Mutating an antibody Fv against an ArsR-type protein

The target is an HTH arsR-type domain-containing protein from Pseudomonadota, or possibly one domain of it: MVKKKAAAGKACSMLKTLANEDRLMILCQLVEGEKNVSELEQLLGIRQPTLSQQLSVLREEELVSTKRVGKYIYYKLASREVVQIIGTLFALYCQDENALIVQQKNSSSAGLADTDSNQPDLEKQD

The starting binder is an antibody Fv: VH: QVQLVQSGAEVKKPGASVKVSCKAFGYTSPVDAVHWVRQAPGQGLEWVGWIHLLDGETNYAQKFQGRVTMTRDTSISTAYMELSRLRSDDTAVYYCARSEGKTGILAIWGQGTMVTVSS VL: DIQMTQSPSSVSASVGDRVTIACRASESIDFRLNWYQQRPGKAPQLLIYAAIILKSGVPSRFSGSGSGTDFTLTINSLQPEDFATYYCQQAESEPFTFGGGTKLEIK

Folding the sequences together gives this model.
Amino acid sequence: MVKKKAAAGKACSMLKTLANEDRLMILCQLVEGEKNVSELEQLLGIRQPTLSQQLSVLREEELVSTKRVGKYIYYKLASREVVQIIGTLFALYCQDENALIVQQKNSSSAGLADTDSNQPDLEKQD
Amino acid sequence: QVQLVQSGAEVKKPGASVKVSCKAFGYTSPVDAVHWVRQAPGQGLEWVGWIHLLDGETNYAQKFQGRVTMTRDTSISTAYMELSRLRSDDTAVYYCARSEGKTGILAIWGQGTMVTVSS
Amino acid sequence: DIQMTQSPSSVSASVGDRVTIACRASESIDFRLNWYQQRPGKAPQLLIYAAIILKSGVPSRFSGSGSGTDFTLTINSLQPEDFATYYCQQAESEPFTFGGGTKLEIK
């Protein structure tokens, strides 16, 4: 009984954290490999300070971890359970390759490729 | 919809250098890395290194340190790999491939460039 | 460097068969394993990343499993276009090494 309640608590906490479009999209990007804040902003179109706020939530819940590489802070997945959940969501909702990245890049994000964004990342903490 | 097109086949003598180009067509992200992977005839795949397009940072497999140089020209969406002091065992097809960020997920591949090193 | 060992090196199978290919890493790579398909004379193509996630457009008859050091690629109900060479590749750390490949041949 106590073990089942503790497991339900852990699962519920993770599901609550995943129940946000921005956080879910961040996690989907990090499945593909570690990324810094600048890369995530370009790929997702999530503006500051919202991106940093969502990354802080994910790190506090231990779904992502960070490492410093030079002047950049890289985020990576820290939960195998999240990889499995993301994989399941892809199988259920994202089967058409013609829709590949359309939703994440249907805005003018293509214009971001012309922007010089090679600046050191700083994790923004408010 | 991204396509990578590589330069044509090369025939070189031992001791020479070769420079292979990899041009991207269609939308690409500036945060991508371009990897180079080679395949000797009848053999498997061997990772050579990557170049990060945004900042030009490189990472080379130790086997190629001192002989390989990777560069890019973002204005024409082209990455380059130069291999010097060629030996006959450098004979291989050289592929470029792209990943999002500095990851090892090689999502998009060029057609390959055959480099033949013979006397 | 992380060594990747594939087995078998080749397998003969018929259309409709279920085929499994094993890949072992010399140290833990967590879930950071990719699978590629290479047809003769063609560049490799990504099938699966993060051990279990199908690249968009890859048929659902392909599946990946495993974590840590032991991984499996499974093809359910083999089709004629599946006869190719398959490579695993670790994406944990540079150099991003490949397995030796598994050639899948028609019986």

Binder residues carry the prefix H: (heavy chain) or L: (light chain), and target residues carry none. Numbering runs sequentially along each chain.

The site includes a charged patch around E32, K35 and E39, with nonpolar V31 and L43 alongside. It continues over strand residues Y74, K76 and L77 to a helical surface bearing R80, V83 and F90. All structures and outcomes here are computed estimates of the interface, untested by experiment. Each mutant is made from the incumbent, the best design so far, and compared with it.

(1) The modeled complex suggests that H:T103->S greatly tightens binding relative to the starting design. That design cannot be placed reliably on the target, whereas in the mutant this CDR-H3 serine hydrogen-bonds to the E32 backbone and rests against G33. Removing threonine's methyl group probably lets the hydroxyl approach the main chain more easily. The mutant becomes the incumbent.

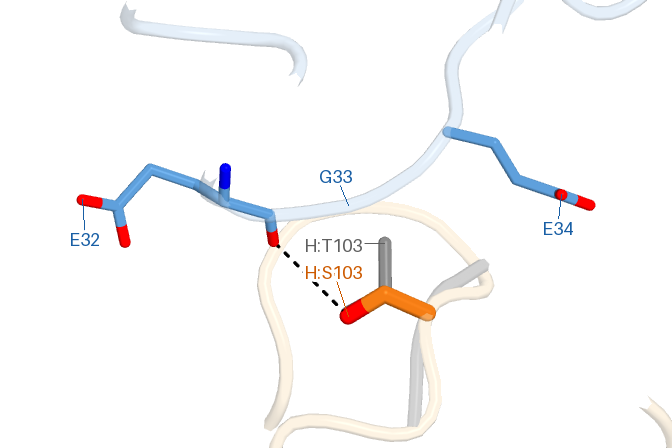
H:T103->S near E32, G33 and E34, with the old binder laid onto the new pose, the old side chain gray, the new one orange and target residues blue. Throughout, dashed lines are the polar contacts of just the one model drawn; a bond that most other predictions lack is treated as absent in the text.

(2) In the mutant combining H:E100->I and L:R32->Y, the predicted hold on the target is weaker. In CDR-H3, isoleucine keeps glutamate's contacts with K35 and L43 but forfeits the K35 salt bridge. In CDR-L1, tyrosine meets K76 and bonds to the L77 backbone, as arginine does. The binder shifts, and L:Y49 loses its hydrogen bond to E32. These losses may outweigh relief from like charges near E32 and K76, though neither mutation can be blamed alone. Both are dropped.

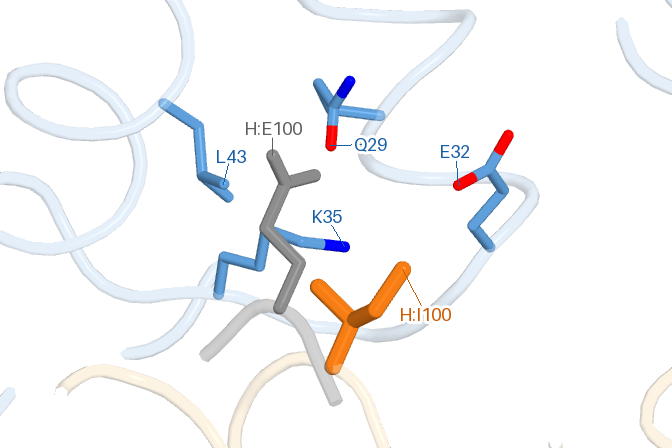
H:E100->I with Q29, E32, K35 and L43.

(3) With H:G101->M, the binder is expected to grip the target worse. This CDR-H3 glycine only grazes E39, while methionine lies against E34, V69 and Y74. Making room for it apparently displaces the binder: H:V31 leaves L43, H:H52 loses its hydrogen bond to E39, and H:E100 no longer rests against K35. Glycine stays.

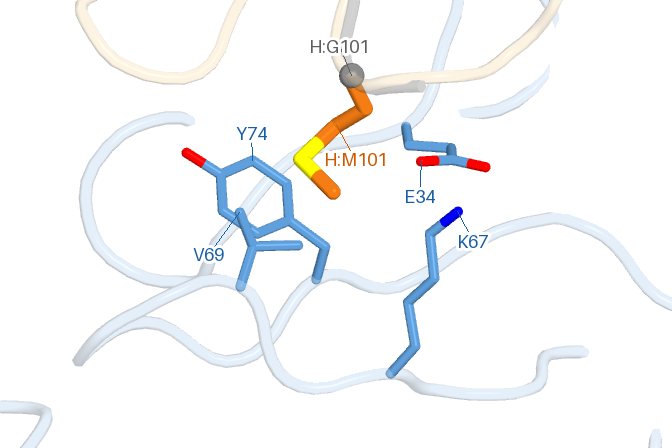
H:G101->M with E34, K67, V69 and Y74, the old binder superposed on the new pose.

(4) Modeling suggests that H:I105->N leaves binding about the same. In a shifted pose, this CDR-H3 position trades packing against E32 for a hydrogen bond to its backbone. The interactions seem to be of similar worth, and the incumbent stands.

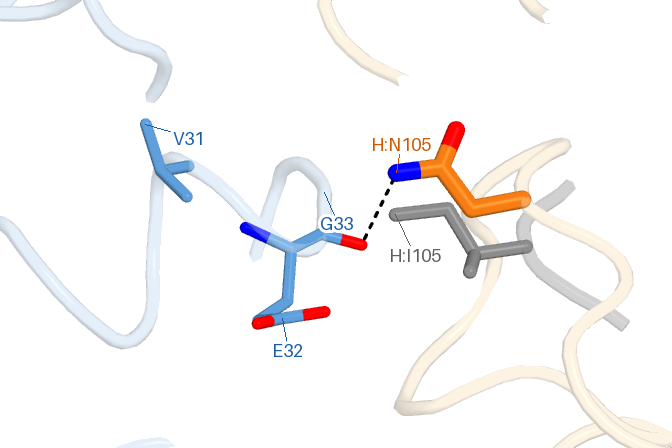
H:I105->N beside V31, E32 and G33.

(5) In the mutant carrying H:E100->T and H:I105->V, the computed hold is stronger. Threonine gives up the K35 salt bridge but hydrogen-bonds to E32 and K35, and valine keeps isoleucine's contact with E32. As the binder resettles, H:P30 reaches Q42 and L:Y49 loses its bond to E32. A neutral hydroxyl plausibly suits this mixed-charge patch better than a carboxylate that repels E32, but the mutations are not tested separately. Both enter the incumbent.

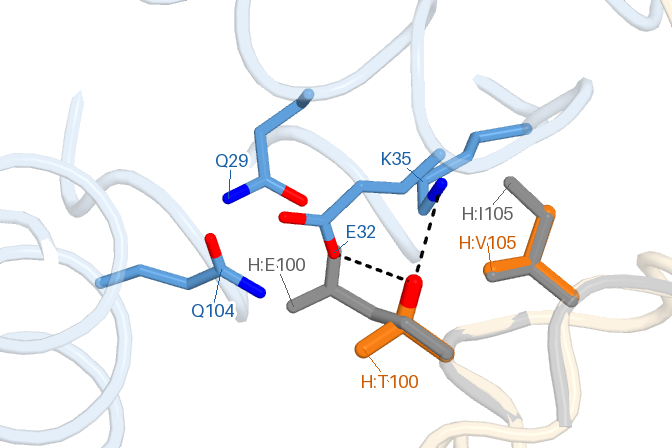
H:E100->T and H:I105->V with Q29, E32, K35 and Q104, the old binder superposed on the new pose.

(6) With L:F31->D, the predicted grip is far worse. The CDR-L1 phenylalanine lies against L77, R80 and V83; with aspartate, no dependable binding arrangement emerges. Although R80 might seem a partner for an acid, this largely nonpolar patch probably needs hydrophobic cover, and burying a charge is costly. Phenylalanine is retained.

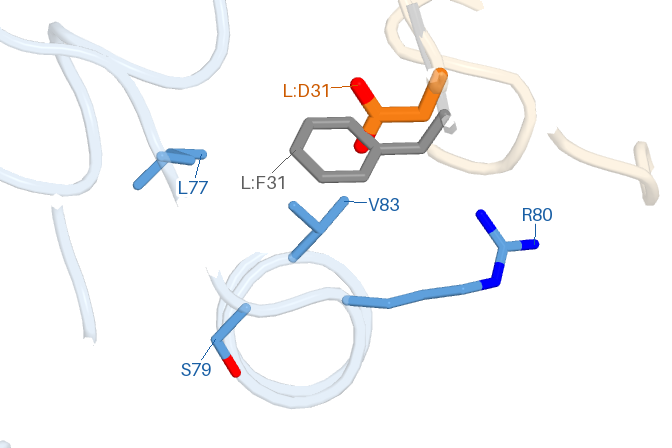
L:F31->D with L77, S79, R80 and V83.

(7) The model indicates that L:Y49->F makes little difference to binding. The pose moves, but either ring at this framework position contacts V31 and E32. The tyrosine's hydrogen bond to E32 is already absent in the incumbent, which may explain why its hydroxyl is dispensable. The mutation is not kept.

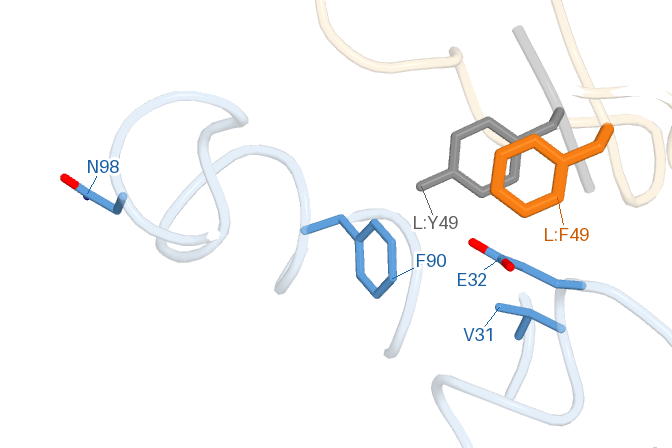
L:Y49->F among V31, E32, F90 and N98.

(8) In the mutant with H:T100->I and H:S103->T, the modeled hold is weaker. Isoleucine touches L43 but cannot reproduce the side-chain hydrogen bonds to E32 and K35. H:T103 sits against E32 and G33 without serine's backbone bond, and the shifted pose separates L:F31 from R80. Replacing polar bonds with simple packing is a likely cause, though each mutation's share is unknown. Neither is carried forward.

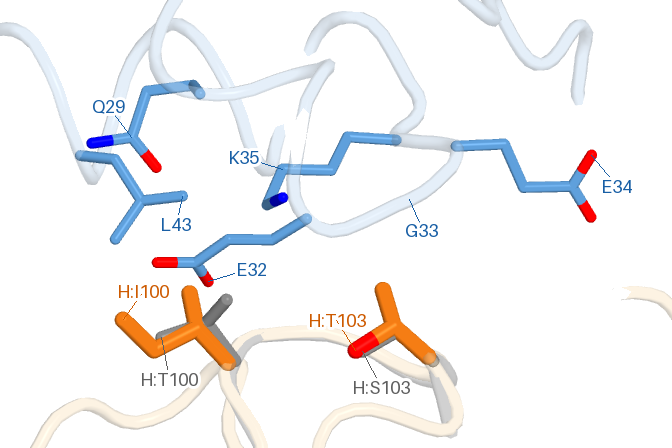
H:T100->I and H:S103->T with Q29, E32, G33, E34, K35 and L43, the old binder superposed on the new pose.

(9) With L:A91->G, the binder is predicted to grip about as well as before. Neither residue at this CDR-L3 position makes lasting contact with the target, so the methyl group appears to matter little despite a change in pose. Alanine stays.

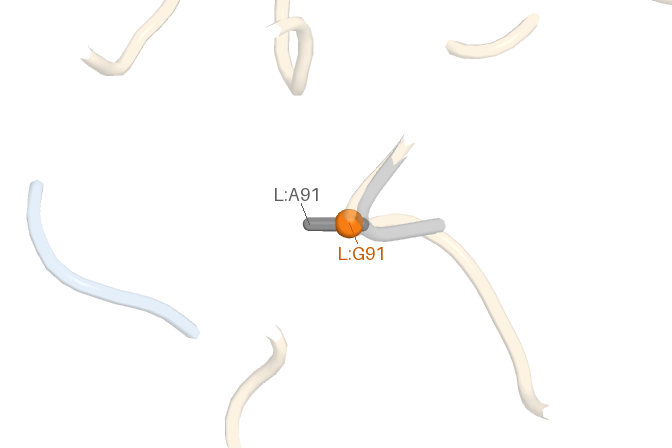
L:A91->G, with the old binder superposed on the new pose and no target residue near enough to draw.

(10) The computed complex suggests that L:I52->L does not appreciably change binding. Both isomers at this CDR-L2 position lie against V83 and Q84, with some repositioning of the binder. This surface seems to accept either branching pattern, and the incumbent stands.

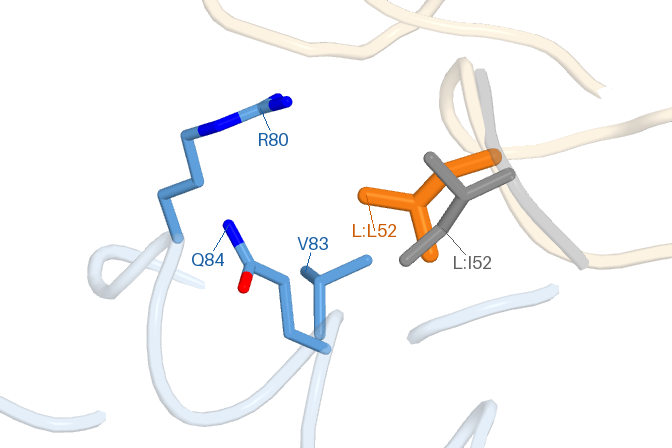
L:I52->L beside R80, V83 and Q84.

(11) In the H:H52->Y mutant, the predicted hold is stronger. The CDR-H2 histidine hydrogen-bonds to E39; tyrosine, in an adjusted pose, both bonds to that residue and packs against it. Its hydroxyl is a good donor for a carboxylate, and the larger ring probably adds useful surface. This mutant becomes the incumbent.

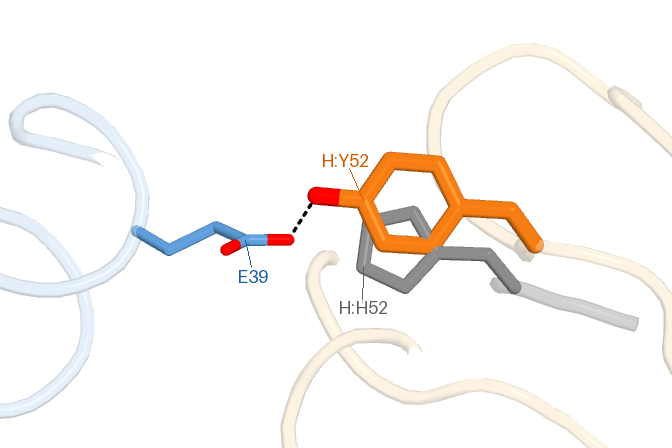
H:H52->Y next to E39.

(12) With L:S56->Y, the expected grip is about the same. The CDR-L2 serine just brushes C94, Q95 and E97. As the pose shifts, tyrosine settles against these and N98 and hydrogen-bonds to the E97 backbone. The contacts do not explain why this brings no gain. Serine is retained.

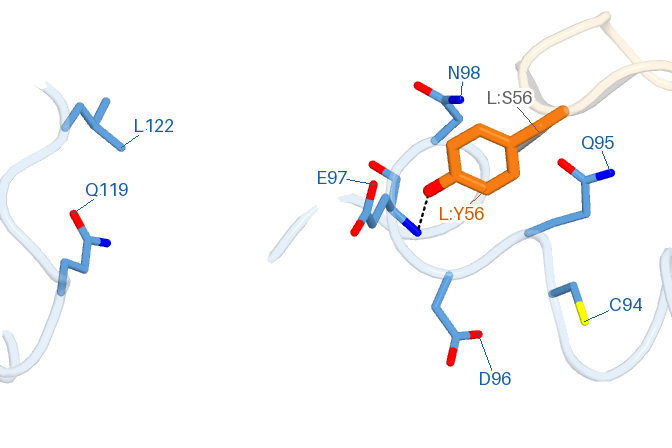
L:S56->Y with C94, Q95, D96, E97 and N98.

(13) The modeled complex suggests that H:S103->L loosens binding. Leucine touches E34 in place of serine's bond to the E32 backbone and contact with G33. The binder moves, and H:T100 also loses its hydrogen bonds to E32 and K35. A bulky nonpolar group here thus seems to disrupt neighboring CDR-H3 interactions too. The incumbent stands.

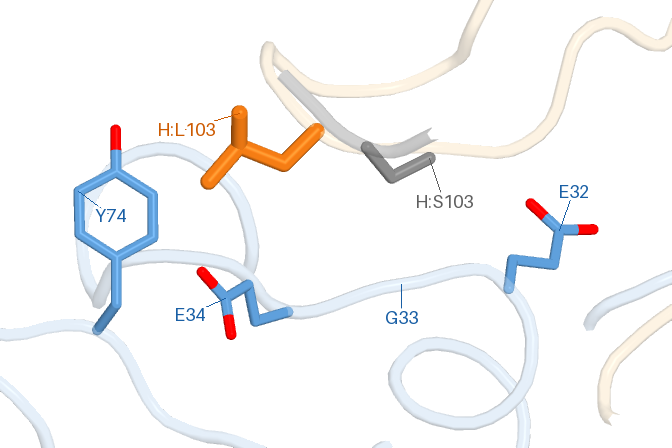
H:S103->L near E32, G33, E34 and Y74.

(14) In the mutant pairing H:S103->Q with L:A50->I, the computed hold is far weaker. Glutamine preserves the E32 backbone bond and G33 contact, and adds packing against E32. In CDR-L2, alanine skims V31 and V83, whereas isoleucine presses on V31. In the altered pose, H:T100 touches K35 but no longer hydrogen-bonds to it. Added bulk at either position may unseat the binder, but these modest contact changes hardly account for so large a loss. Both mutations are discarded.

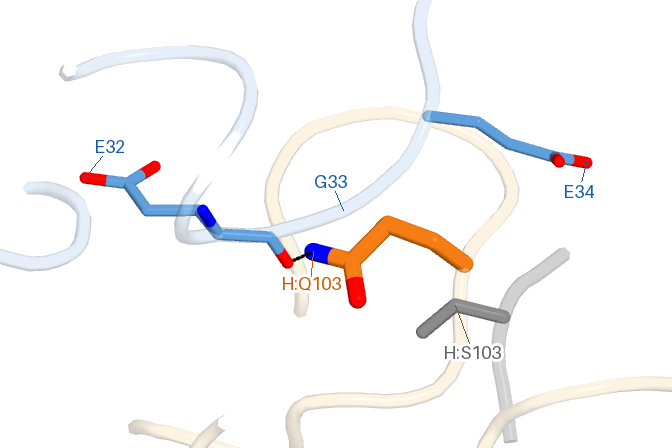
H:S103->Q beside E32, G33 and E34.

(15) With L:D30->W, the modeled grip is essentially unchanged. This CDR-L1 position exchanges a salt bridge to R80 for packing against A78. The binder shifts, H:S103 leaves G33, and L:R32 loses its bond to the L77 backbone. The broad indole ring may offset these losses. Aspartate stays.

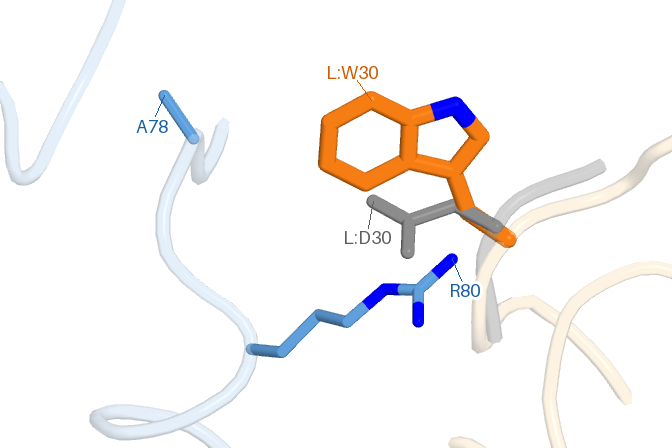
L:D30->W with A78 and R80.

(16) Modeling suggests that L:K55->L leaves binding much as it is. The pose changes, but both side chains at this CDR-L2 position scarcely reach Q95, so the charge probably contributes little. The incumbent stands.

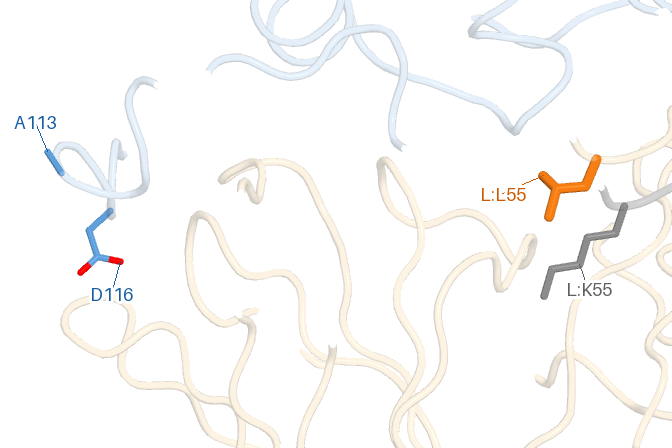
L:K55->L with A113 and D116.

The best design overall is mutant 11, which carries H:H52->Y, H:E100->T, H:T103->S and H:I105->V with the light chain unchanged. Its interface is modeled with confidence, and it is predicted to bind far better than the start.

Its sequence is: VH: QVQLVQSGAEVKKPGASVKVSCKAFGYTSPVDAVHWVRQAPGQGLEWVGWIYLLDGETNYAQKFQGRVTMTRDTSISTAYMELSRLRSDDTAVYYCARSTGKSGVLAIWGQGTMVTVSS VL: DIQMTQSPSSVSASVGDRVTIACRASESIDFRLNWYQQRPGKAPQLLIYAAIILKSGVPSRFSGSGSGTDFTLTINSLQPEDFATYYCQQAESEPFTFGGGTKLEIK

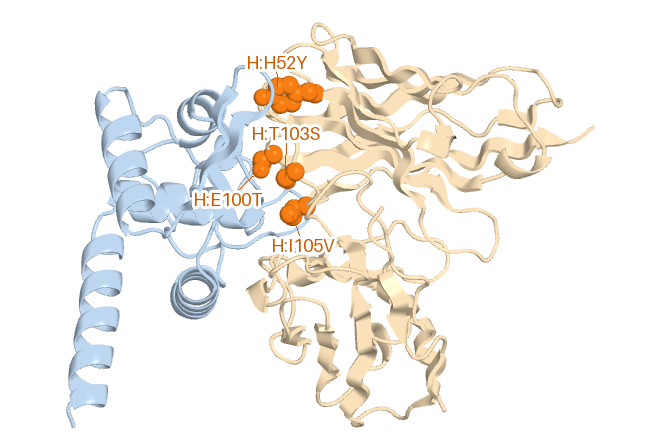
The whole final complex, with the target pale blue, the binder pale orange and side chains that differ from the start as orange spheres.

Against this target, the predictions favor small polar side chains where CDR-H3 meets E32, G33 and K35. The clearest case is H:S103, bonded to the E32 backbone. H:T100, which bonds to E32 and K35, is also favored, although its benefit appears only together with H:V105. Glycine is preferred to methionine at H:101, and E39 is better served by the ring and hydroxyl of H:Y52 than by histidine.

On the light chain, the predictions favor the hydrophobic ring of L:F31 over L77, R80 and V83. L:Y49 and L:I52 extend the nonpolar contact and tolerate close analogues. L:I53 against V31, G87 and F90, the L:E92 salt bridge to K76 and the H:K102 bond to Y74 also appear in the final model, though no mutant tests them.

The changes to avoid are an acid at L:31, large nonpolar residues at H:101 or H:103, the pairing of H:Q103 with L:I50 and, on the evidence of double mutants only, isoleucine at H:100. Larger aromatic residues at L:30 or L:56 bring no predicted gain, and new contacts are a poor exchange when they cost the CDR-H3 hydrogen bonds to E32 and K35 or the CDR-H2 bond to E39.